Client: The target is an HTH luxR-type domain-containing protein from Streptomyces.

Target sequence: MALGRRDYESLLALAVHALEQDGTHAPWPAIAEALADHLDAAAVTLTEIEGGRGRPLAWSPSRLTGPRVRELSRRSVAARHPLITHYGSTADTVPRTAEDVTGGAEWRRSPARSVIRRYLGADHVLAAPSARTAGTVRGFVVYRAAPFAPAHRDYLRRAQPLLAAVDAHDRALARFRTPPAEDVPRRARAYGLTPRELTVLTLLGEALPAKAIATRLRISVRTVHKHVQHLYRKLGTGDRVSTVLRAQSLGLLPADAPGRRPSVPQPGQHRPHRVADRLP

Starting binder: SEMKERRTNERLQTVFNVLFKALEETGSEFLREAFMETIEVLEKKFGGNKTFRELKAEFERRFG

The two are predicted to dock like this:
């Protein structure tokens, strides 16, 4: 029951994160890392469950790859993870372990525990919901090899309202991170991009190699390279990765989800794939 | 800007309420001192915000 000095310092750090959000960056990688450090976790994820599908939004440690975290989420849903079921069917906001909702014996037999062990080397899970909207539940999930102590649970109970506040604020700001598709051509013209150059830029952001771009647009690879050199000059960059990052920061391409730019400590966040909304 | 200020005010209220509750439940001198230091840092950014000033005054009244 009693929280120590380190618990209060960590709680205050979360409170500062909540207050310092300005909408230019998603707060989640730093929060996931802070939770993982404080709770001595094998991993922390922020995951959204919608329509029976799990979508990880952020995680720690950053060495976990996006495909691996997505597969963990997909398999956890398929295994009918008891915390997914619990928070999907109740209004509960209290952080709970899987053992809290199933009992220890049932959890040890659960296919969901086997998934977590395979992907993370962890045997115990504690979740804190951060958002609930119609048909959608979002929450932080903390994974440990060792059981959660009462102090870990008490800490997360106090942190949960802060996490919910951060999430609510981030959702309110999200409309400003991913520019509306109708505004992208105007911004592109402001940087001197032609409609064809914007199309090539969009395809670069989808990770297509030059040959695939050429095939898609029915032009030569040499012509694609010419467009790419023009993009580099007009955006002030010298390589593909820098060009995509610059374009995301300028609102010409969507940031990797959720509407944010990549950062150095950021775990591999899921990537938005907006092929249907490409401009000319 | 008025929508951004309203969102800021809601965040300030939530953060202070969580911390007020933690102080009420624990009486921790370490938490009180850490919260005072945090308030001083936040005042550099939020000192002109009326909601922040009211919450700071409430903290000082209840825990100062």
């Amino acid at each position: 029951m009693a929280l120590g000095r380190r618990d209060y310092e960590s709680l205050l750090a979360l409170a500062v994160h909540a207050l310092e959000q300005d909408g230019t960056h998603a707060p989640w990688p730093a929060i996931a890392e802070a939770l993982a450090d404080h709770l001595d976790a094998a991993a922390v994820t922020l995951t959204e469950i919608e329509g029976g599908r799990g979508r990880p939004l952020a995680w720690s440690p950053s060495r976990l790859t996006g495909p691996r975290v997505r597969e963990l989420s997909r398999r956890s849903v398929a295994a009918r993870h008891p915390l997914i079921t619990h928070y999907g069917s109740t209004a509960d906001t209290v952080p709970r372990t899987a053992e809290d909702v199933t009992g220890g014996a049932e959890w040890r037999r659960s296919p969901a525990r086997s998934v977590i062990r395979r992907y993370l080397g962890a045997d115990h899970v504690l979740a804190a919901p951060s958002a609930r909207t119609a048909g959608t539940v979002r929450g932080f999930v903390v994974y440990r090899a060792a059981p959660f102590a009462p102090a870990h649970r008490d800490y997360l109970r106090r942190a949960q309202p802060l996490l919910a506040a951060v999430d609510a604020h981030d959702r309110a700001l999200a409309r400003f991170r991913t520019p509306p598709a109708e505004d992208v051509p105007r911004r592109a013209r402001a940087y001197g991009l032609t409609p064809r150059e914007l199309t090539v830029l969009t395809l670069l952001g989808e990770a297509l190699p030059a040959k695939a771009i050429a095939t898609r647009l029915r032009i030569s690879v040499r012509t694609v390279h010419k467009h790419v050199q023009h993009l580099y000059r007009k955006l002030g960059t010298g390589d593909r990765v820098s060009t995509v990052l610059r374009a995301q920061s300028l609102g010409l391409l969507p940031a990797d989800a959720p509407g944010r730019r990549p950062s150095v400590p950021q775990p591999g966040q899921h990537r938005p794939h907006r092929v249907a909304d490409r401009l000319p | 800007s008025e929508m951004k200020e309203r969102r800021t005010n809601e965040r300030l209220q939530t953060v202070f309420n969580v911390l007020f509750k933690a102080l009420e439940e624990t009486g921790s001198e370490f938490l009180r001192e850490a919260f005072m230091e945090t308030i001083e840092v936040l005042e550099k950014k939020f000192g002109g915000n009326k909601t922040f000033r009211e919450l700071k005054a409430e903290f000082e009244r209840r825990f100062g």

Consultant: All structures and binding outcomes here are computed predictions, not assay results.

Client: What does mutating the binder's glutamate 25 to tyrosine do?

Consultant: Glu25, in the first helix, has no assignable contacts because the starting binder has no reliable pose. Predicted binding is weaker, and the pose stays uncertain.

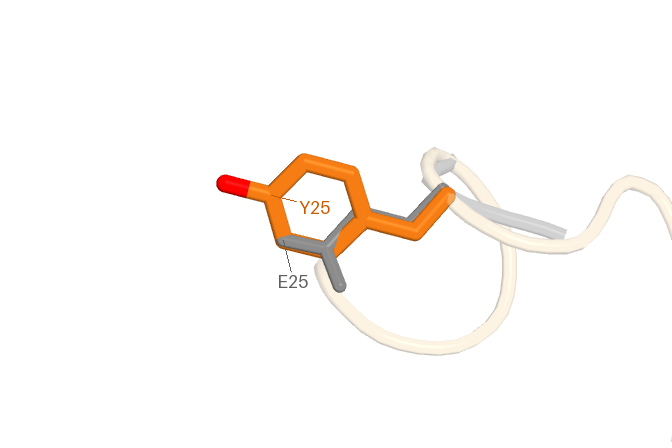
Glutamate 25 to tyrosine, with the old side chain gray, the new one orange and no target residue (blue in these close-ups) near enough to draw. Each close-up shows one of several predicted models, with close polar atoms joined by dashes; only those that persist from model to model count as bonds in the text.

Client: And lysine 45 to glutamate?

Consultant: Lys45, in the second helix, likewise has no known partner. Reversing its charge lowers predicted affinity, with no dependable pose to show why.

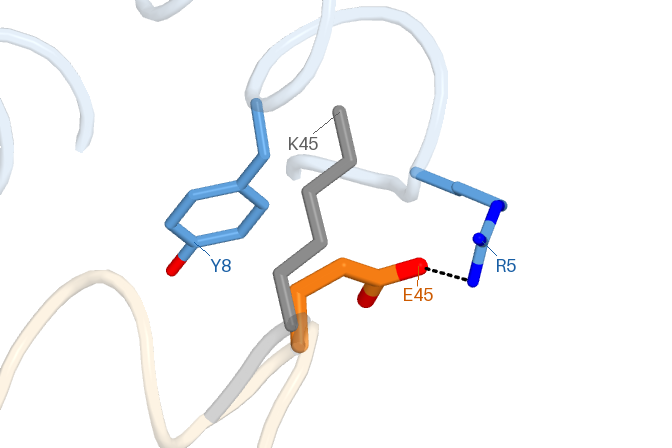
Lysine 45 to glutamate, with target Arg5 and Tyr8.

Client: What about glutamate 25 to tryptophan?

Consultant: Again, Glu25's contacts are unknown. This mutation is predicted to diminish binding; neither aromatic ring settles the pose.

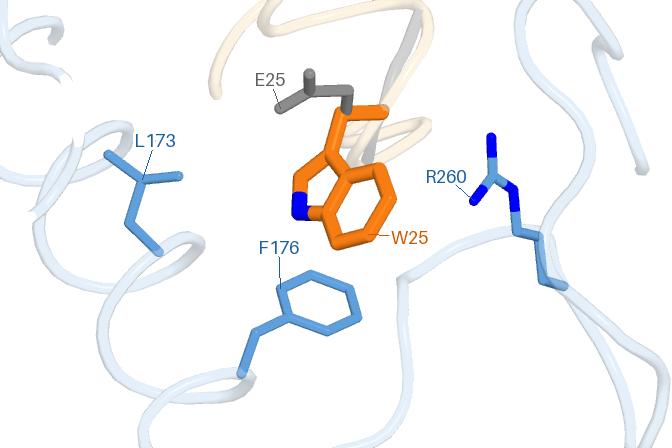
Glutamate 25 to tryptophan, with target Leu173, Phe176 and Arg260.

Client: Threonine 14 to methionine?

Consultant: Thr14 lies in the first helix, its partners unresolved. The modelled interface deteriorates, and the binder's placement remains doubtful.

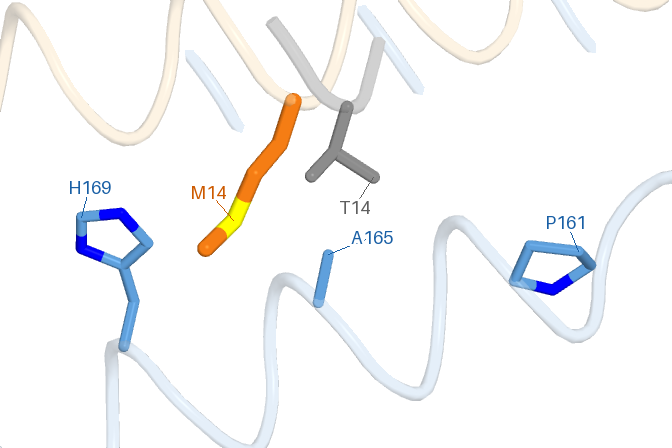
Threonine 14 to methionine, with target Pro161, Ala165 and His169.

Client: Leucine 19 to methionine?

Consultant: This first-helix leucine has no established contacts either. Predicted affinity is lower, again without a trustworthy pose. The starting binder remains the reference.

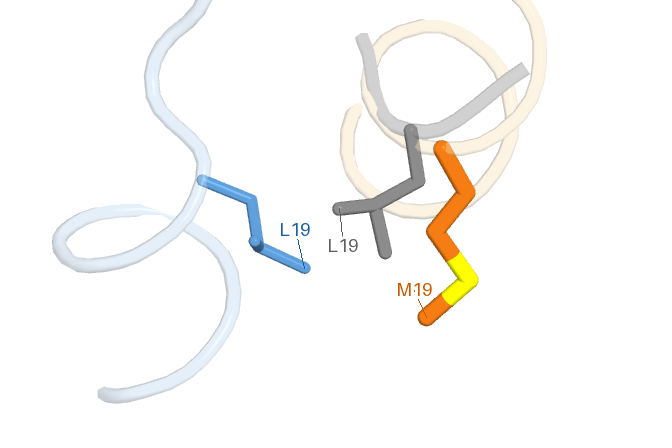
Binder leucine 19 to methionine, with the target's Leu19.

Client: How about phenylalanine 30 to aspartate?

Consultant: Phe30, in the second helix, has no identifiable partner. Predicted binding is far stronger, and this variant becomes the reference. A definite pose emerges, with Asp30 against target Arg5. An acid plausibly suits that positive neighbor better than an oily ring, although no salt bridge is modelled between them.

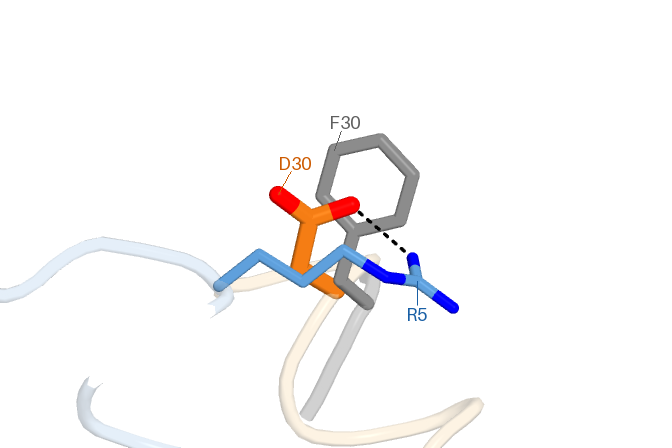
Phenylalanine 30 to aspartate, with target Arg5.

Client: Threonine 26 to tyrosine?

Consultant: Thr26, in the first helix, only grazes target Tyr8 and Arg158. The modelled interface deteriorates sharply. Tyr26 rests on target Tyr8, and binder residues 14 and 22 gain contacts, but the binder's Leu19, Ala22 and Ser28 lose their hold on target Leu11, Arg158 and Tyr8, respectively. The ring may displace its neighbors.

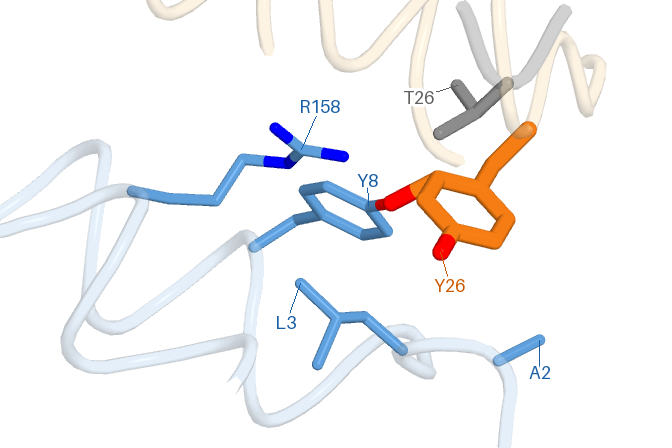
Threonine 26 to tyrosine, with target Ala2, Leu3, Tyr8 and Arg158.

Client: And alanine 22 to aspartate?

Consultant: Ala22, also in the first helix, leans on target Arg158. The mutation is predicted to boost binding greatly and joins Asp30 in the reference. Asp22 forms a salt bridge with Arg158, a charge pairing that alanine cannot offer and the likely source of the gain. Other contacts shift too, with the binder's Arg7 and Glu10 reaching target Leu173 and His169.

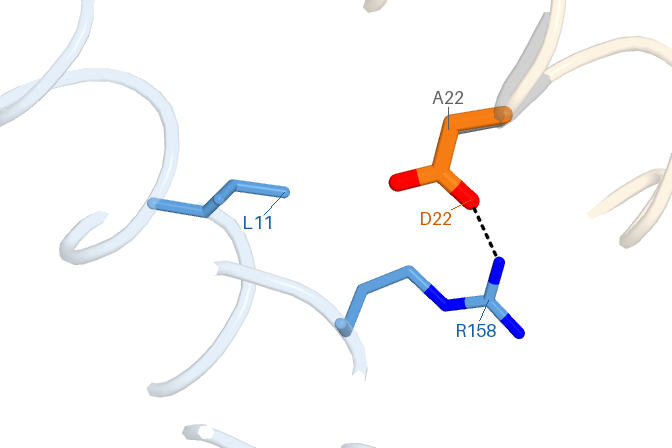
Alanine 22 to aspartate, with target Leu11 and Arg158.

Client: What happens with leucine 19 to serine?

Consultant: The binder's Leu19 sits against target Leu12. Predicted affinity is much lower. Serine scarcely reaches that leucine, and binder Val15 loses target Leu162. A small polar side chain probably leaves this hydrophobic patch poorly covered, even though binder Leu31 now meets target Leu12.

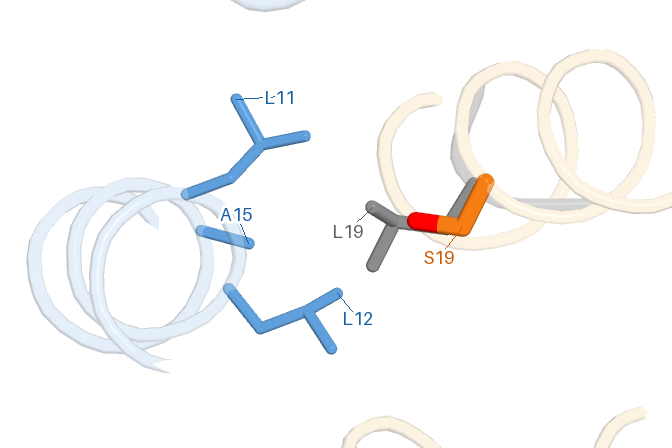
Binder leucine 19 to serine, with target Leu11, Leu12 and Ala15.

Client: Alanine 34 to tryptophan?

Consultant: Ala34, in the second helix, nestles against target Tyr8 and Leu12. Predicted binding is far weaker. The binder no longer has a reliable pose, which suggests that the space is too tight for such a large ring.

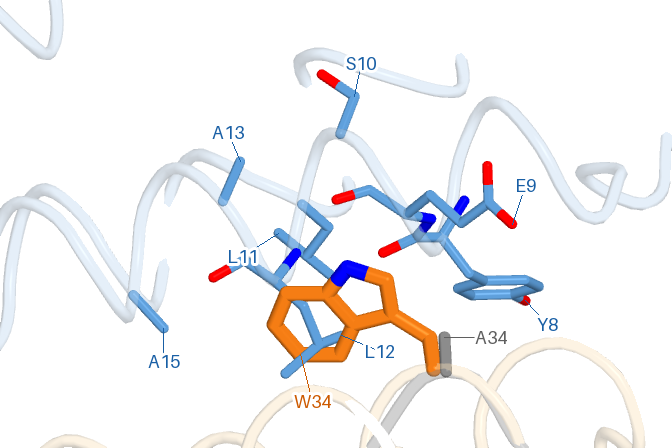
Alanine 34 to tryptophan, overlaid on the reference pose, with target Tyr8, Glu9, Leu12 and their neighbors.

Client: Lysine 45 to phenylalanine?

Consultant: In the reference, Lys45 hydrogen-bonds to the backbone of target Glu20. Here the modelled interface deteriorates badly. The binder adopts a different pose, with Phe45 on target Tyr8, Leu11 and Arg158. Phenylalanine's side chain cannot make that hydrogen bond and may favor a competing hydrophobic patch.

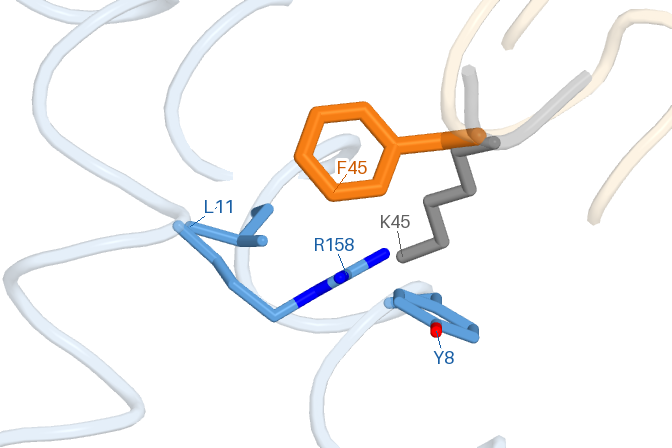
Lysine 45 to phenylalanine, with target Tyr8, Leu11 and Arg158.

Client: What about threonine 14 to isoleucine?

Consultant: Thr14 now touches target Ala165. The modelled interface improves, so Ile14 enters the reference alongside both aspartates. Isoleucine contacts target Ala165 and His169, while binder Leu19 regains target Leu11. A branched nonpolar side chain seems to suit this spot. Methionine is unbranched, but its earlier setback came without a settled pose, making comparison difficult.

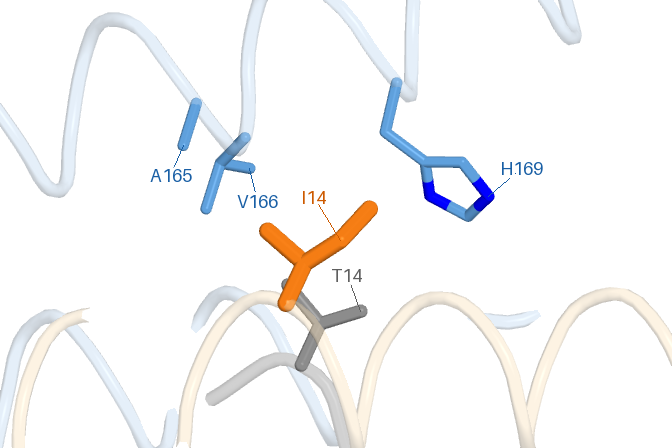
Threonine 14 to isoleucine, with target Ala165, Val166 and His169.

Client: And isoleucine 14 to valine?

Consultant: Ile14 lies across target Ala165 and His169. Predicted affinity is essentially unchanged, and the reference keeps isoleucine. Valine holds both contacts, so the extra carbon appears dispensable. Binder Leu19 loses target Leu11, and binder Glu25 loses a salt bridge to target Arg158, with little apparent cost.

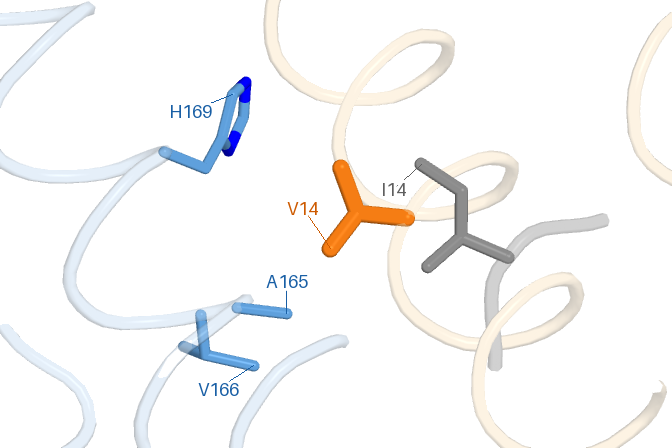
Isoleucine 14 to valine, with target Ala165, Val166 and His169.

Client: Valine 18 to methionine?

Consultant: Val18, in the first helix, fits against target Pro161 and Leu162. This mutation is predicted to diminish binding severely. Methionine finds no stable partner, and the salt bridge from binder Arg11 to target Asp170 disappears, along with the two contacts lost in the Val14 variant. The longer, flexible chain probably fits poorly where compact valine sits.

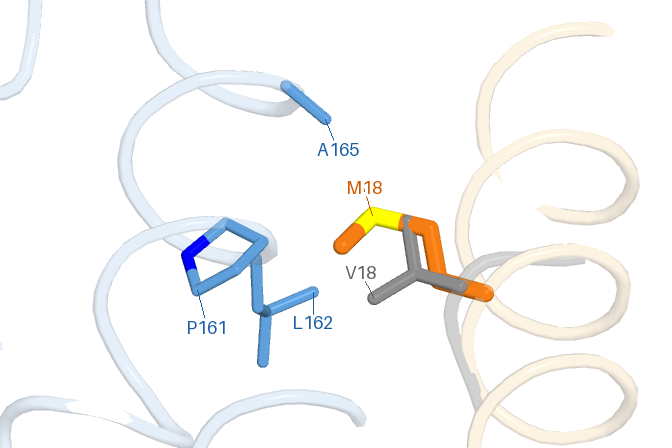
Valine 18 to methionine, with target Pro161, Leu162 and Ala165.

Client: Alanine 34 to glutamate?

Consultant: In the current reference, Ala34 touches target Tyr8, Glu9 and Leu12. Predicted affinity is far lower, although Glu34 keeps those contacts and adds a salt bridge to target Arg5. The contacts alone do not explain this. Crowding would fit both glutamate and tryptophan, and placing an acid beside target Glu9 and Leu12 may add to the cost.

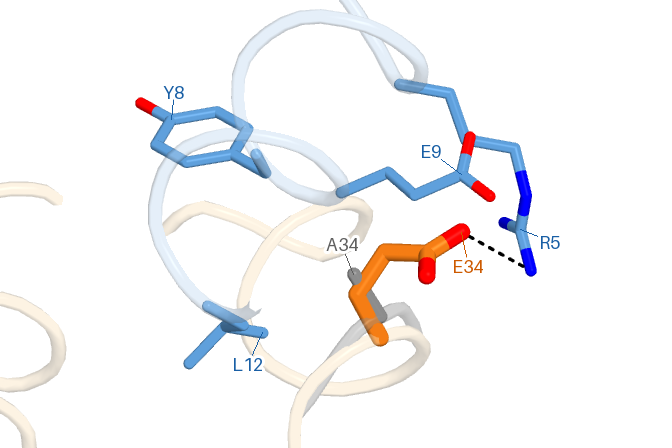
Alanine 34 to glutamate, with target Arg5, Tyr8, Glu9 and Leu12.

Client: Leucine 42 to tyrosine?

Consultant: Leu42, in the second helix, rests on the target's Leu19. Predicted binding is weaker. Tyr42 instead meets target Val16 and hydrogen-bonds to target Glu20, while binder Phe46 also loses target Leu19. The new polar contact apparently cannot repay the lost hydrophobic packing.

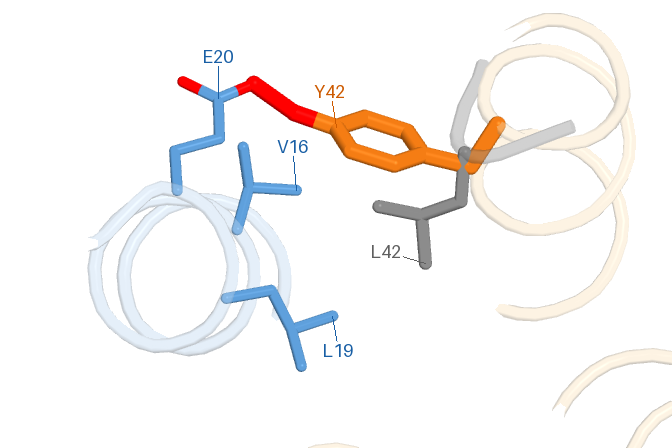
Leucine 42 to tyrosine, with target Val16, Leu19 and Glu20.

Client: Which design comes out best?

Consultant: The one combining phenylalanine 30 to aspartate, alanine 22 to aspartate and threonine 14 to isoleucine. Its predicted binding is far stronger than the starting binder's, with a confidently modelled interface.

Final binder: SEMKERRTNERLQIVFNVLFKDLEETGSEDLREAFMETIEVLEKKFGGNKTFRELKAEFERRFG

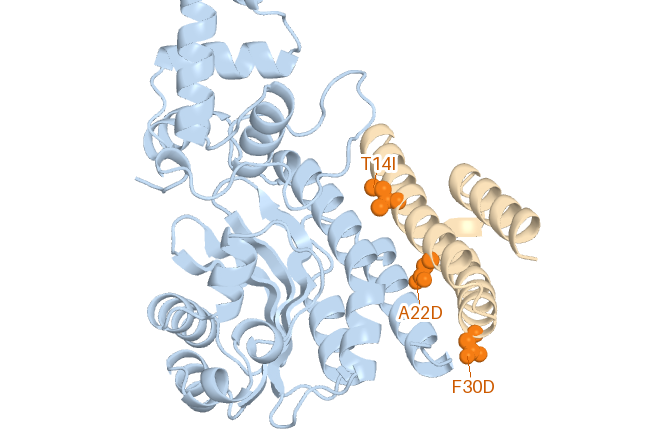
The final complex, with the target pale blue, the binder pale orange and the mutated side chains as orange spheres.

Client: So what does this target want from a binder?

Consultant: The predictions favor a closely fitted hydrophobic center bordered by complementary charges. The largest gains come from binder aspartates at 22 and 30, facing target Arg158 and Arg5. The modelled interface also pairs binder Glu33 and Glu37 with target Arg5, and binder Arg11 with target Asp170, though no variant tests those side chains.

In the center, the predictions favor isoleucine or valine at binder position 14 against target Ala165 and His169, valine at 18 against target Pro161 and Leu162, leucine at 19 against target Leu11 and Leu12, and leucine at 42 against target Leu19. Binder position 34 appears to need something as small as alanine, and lysine suits 45, where it reaches the backbone of target Glu20.

They disfavor aromatic rings at binder positions 26, 30, 34, 42 and 45, methionine at 18, serine at 19 and glutamate at 34. An added salt bridge or hydrogen bond seems worthwhile only where the side chain making it also fits.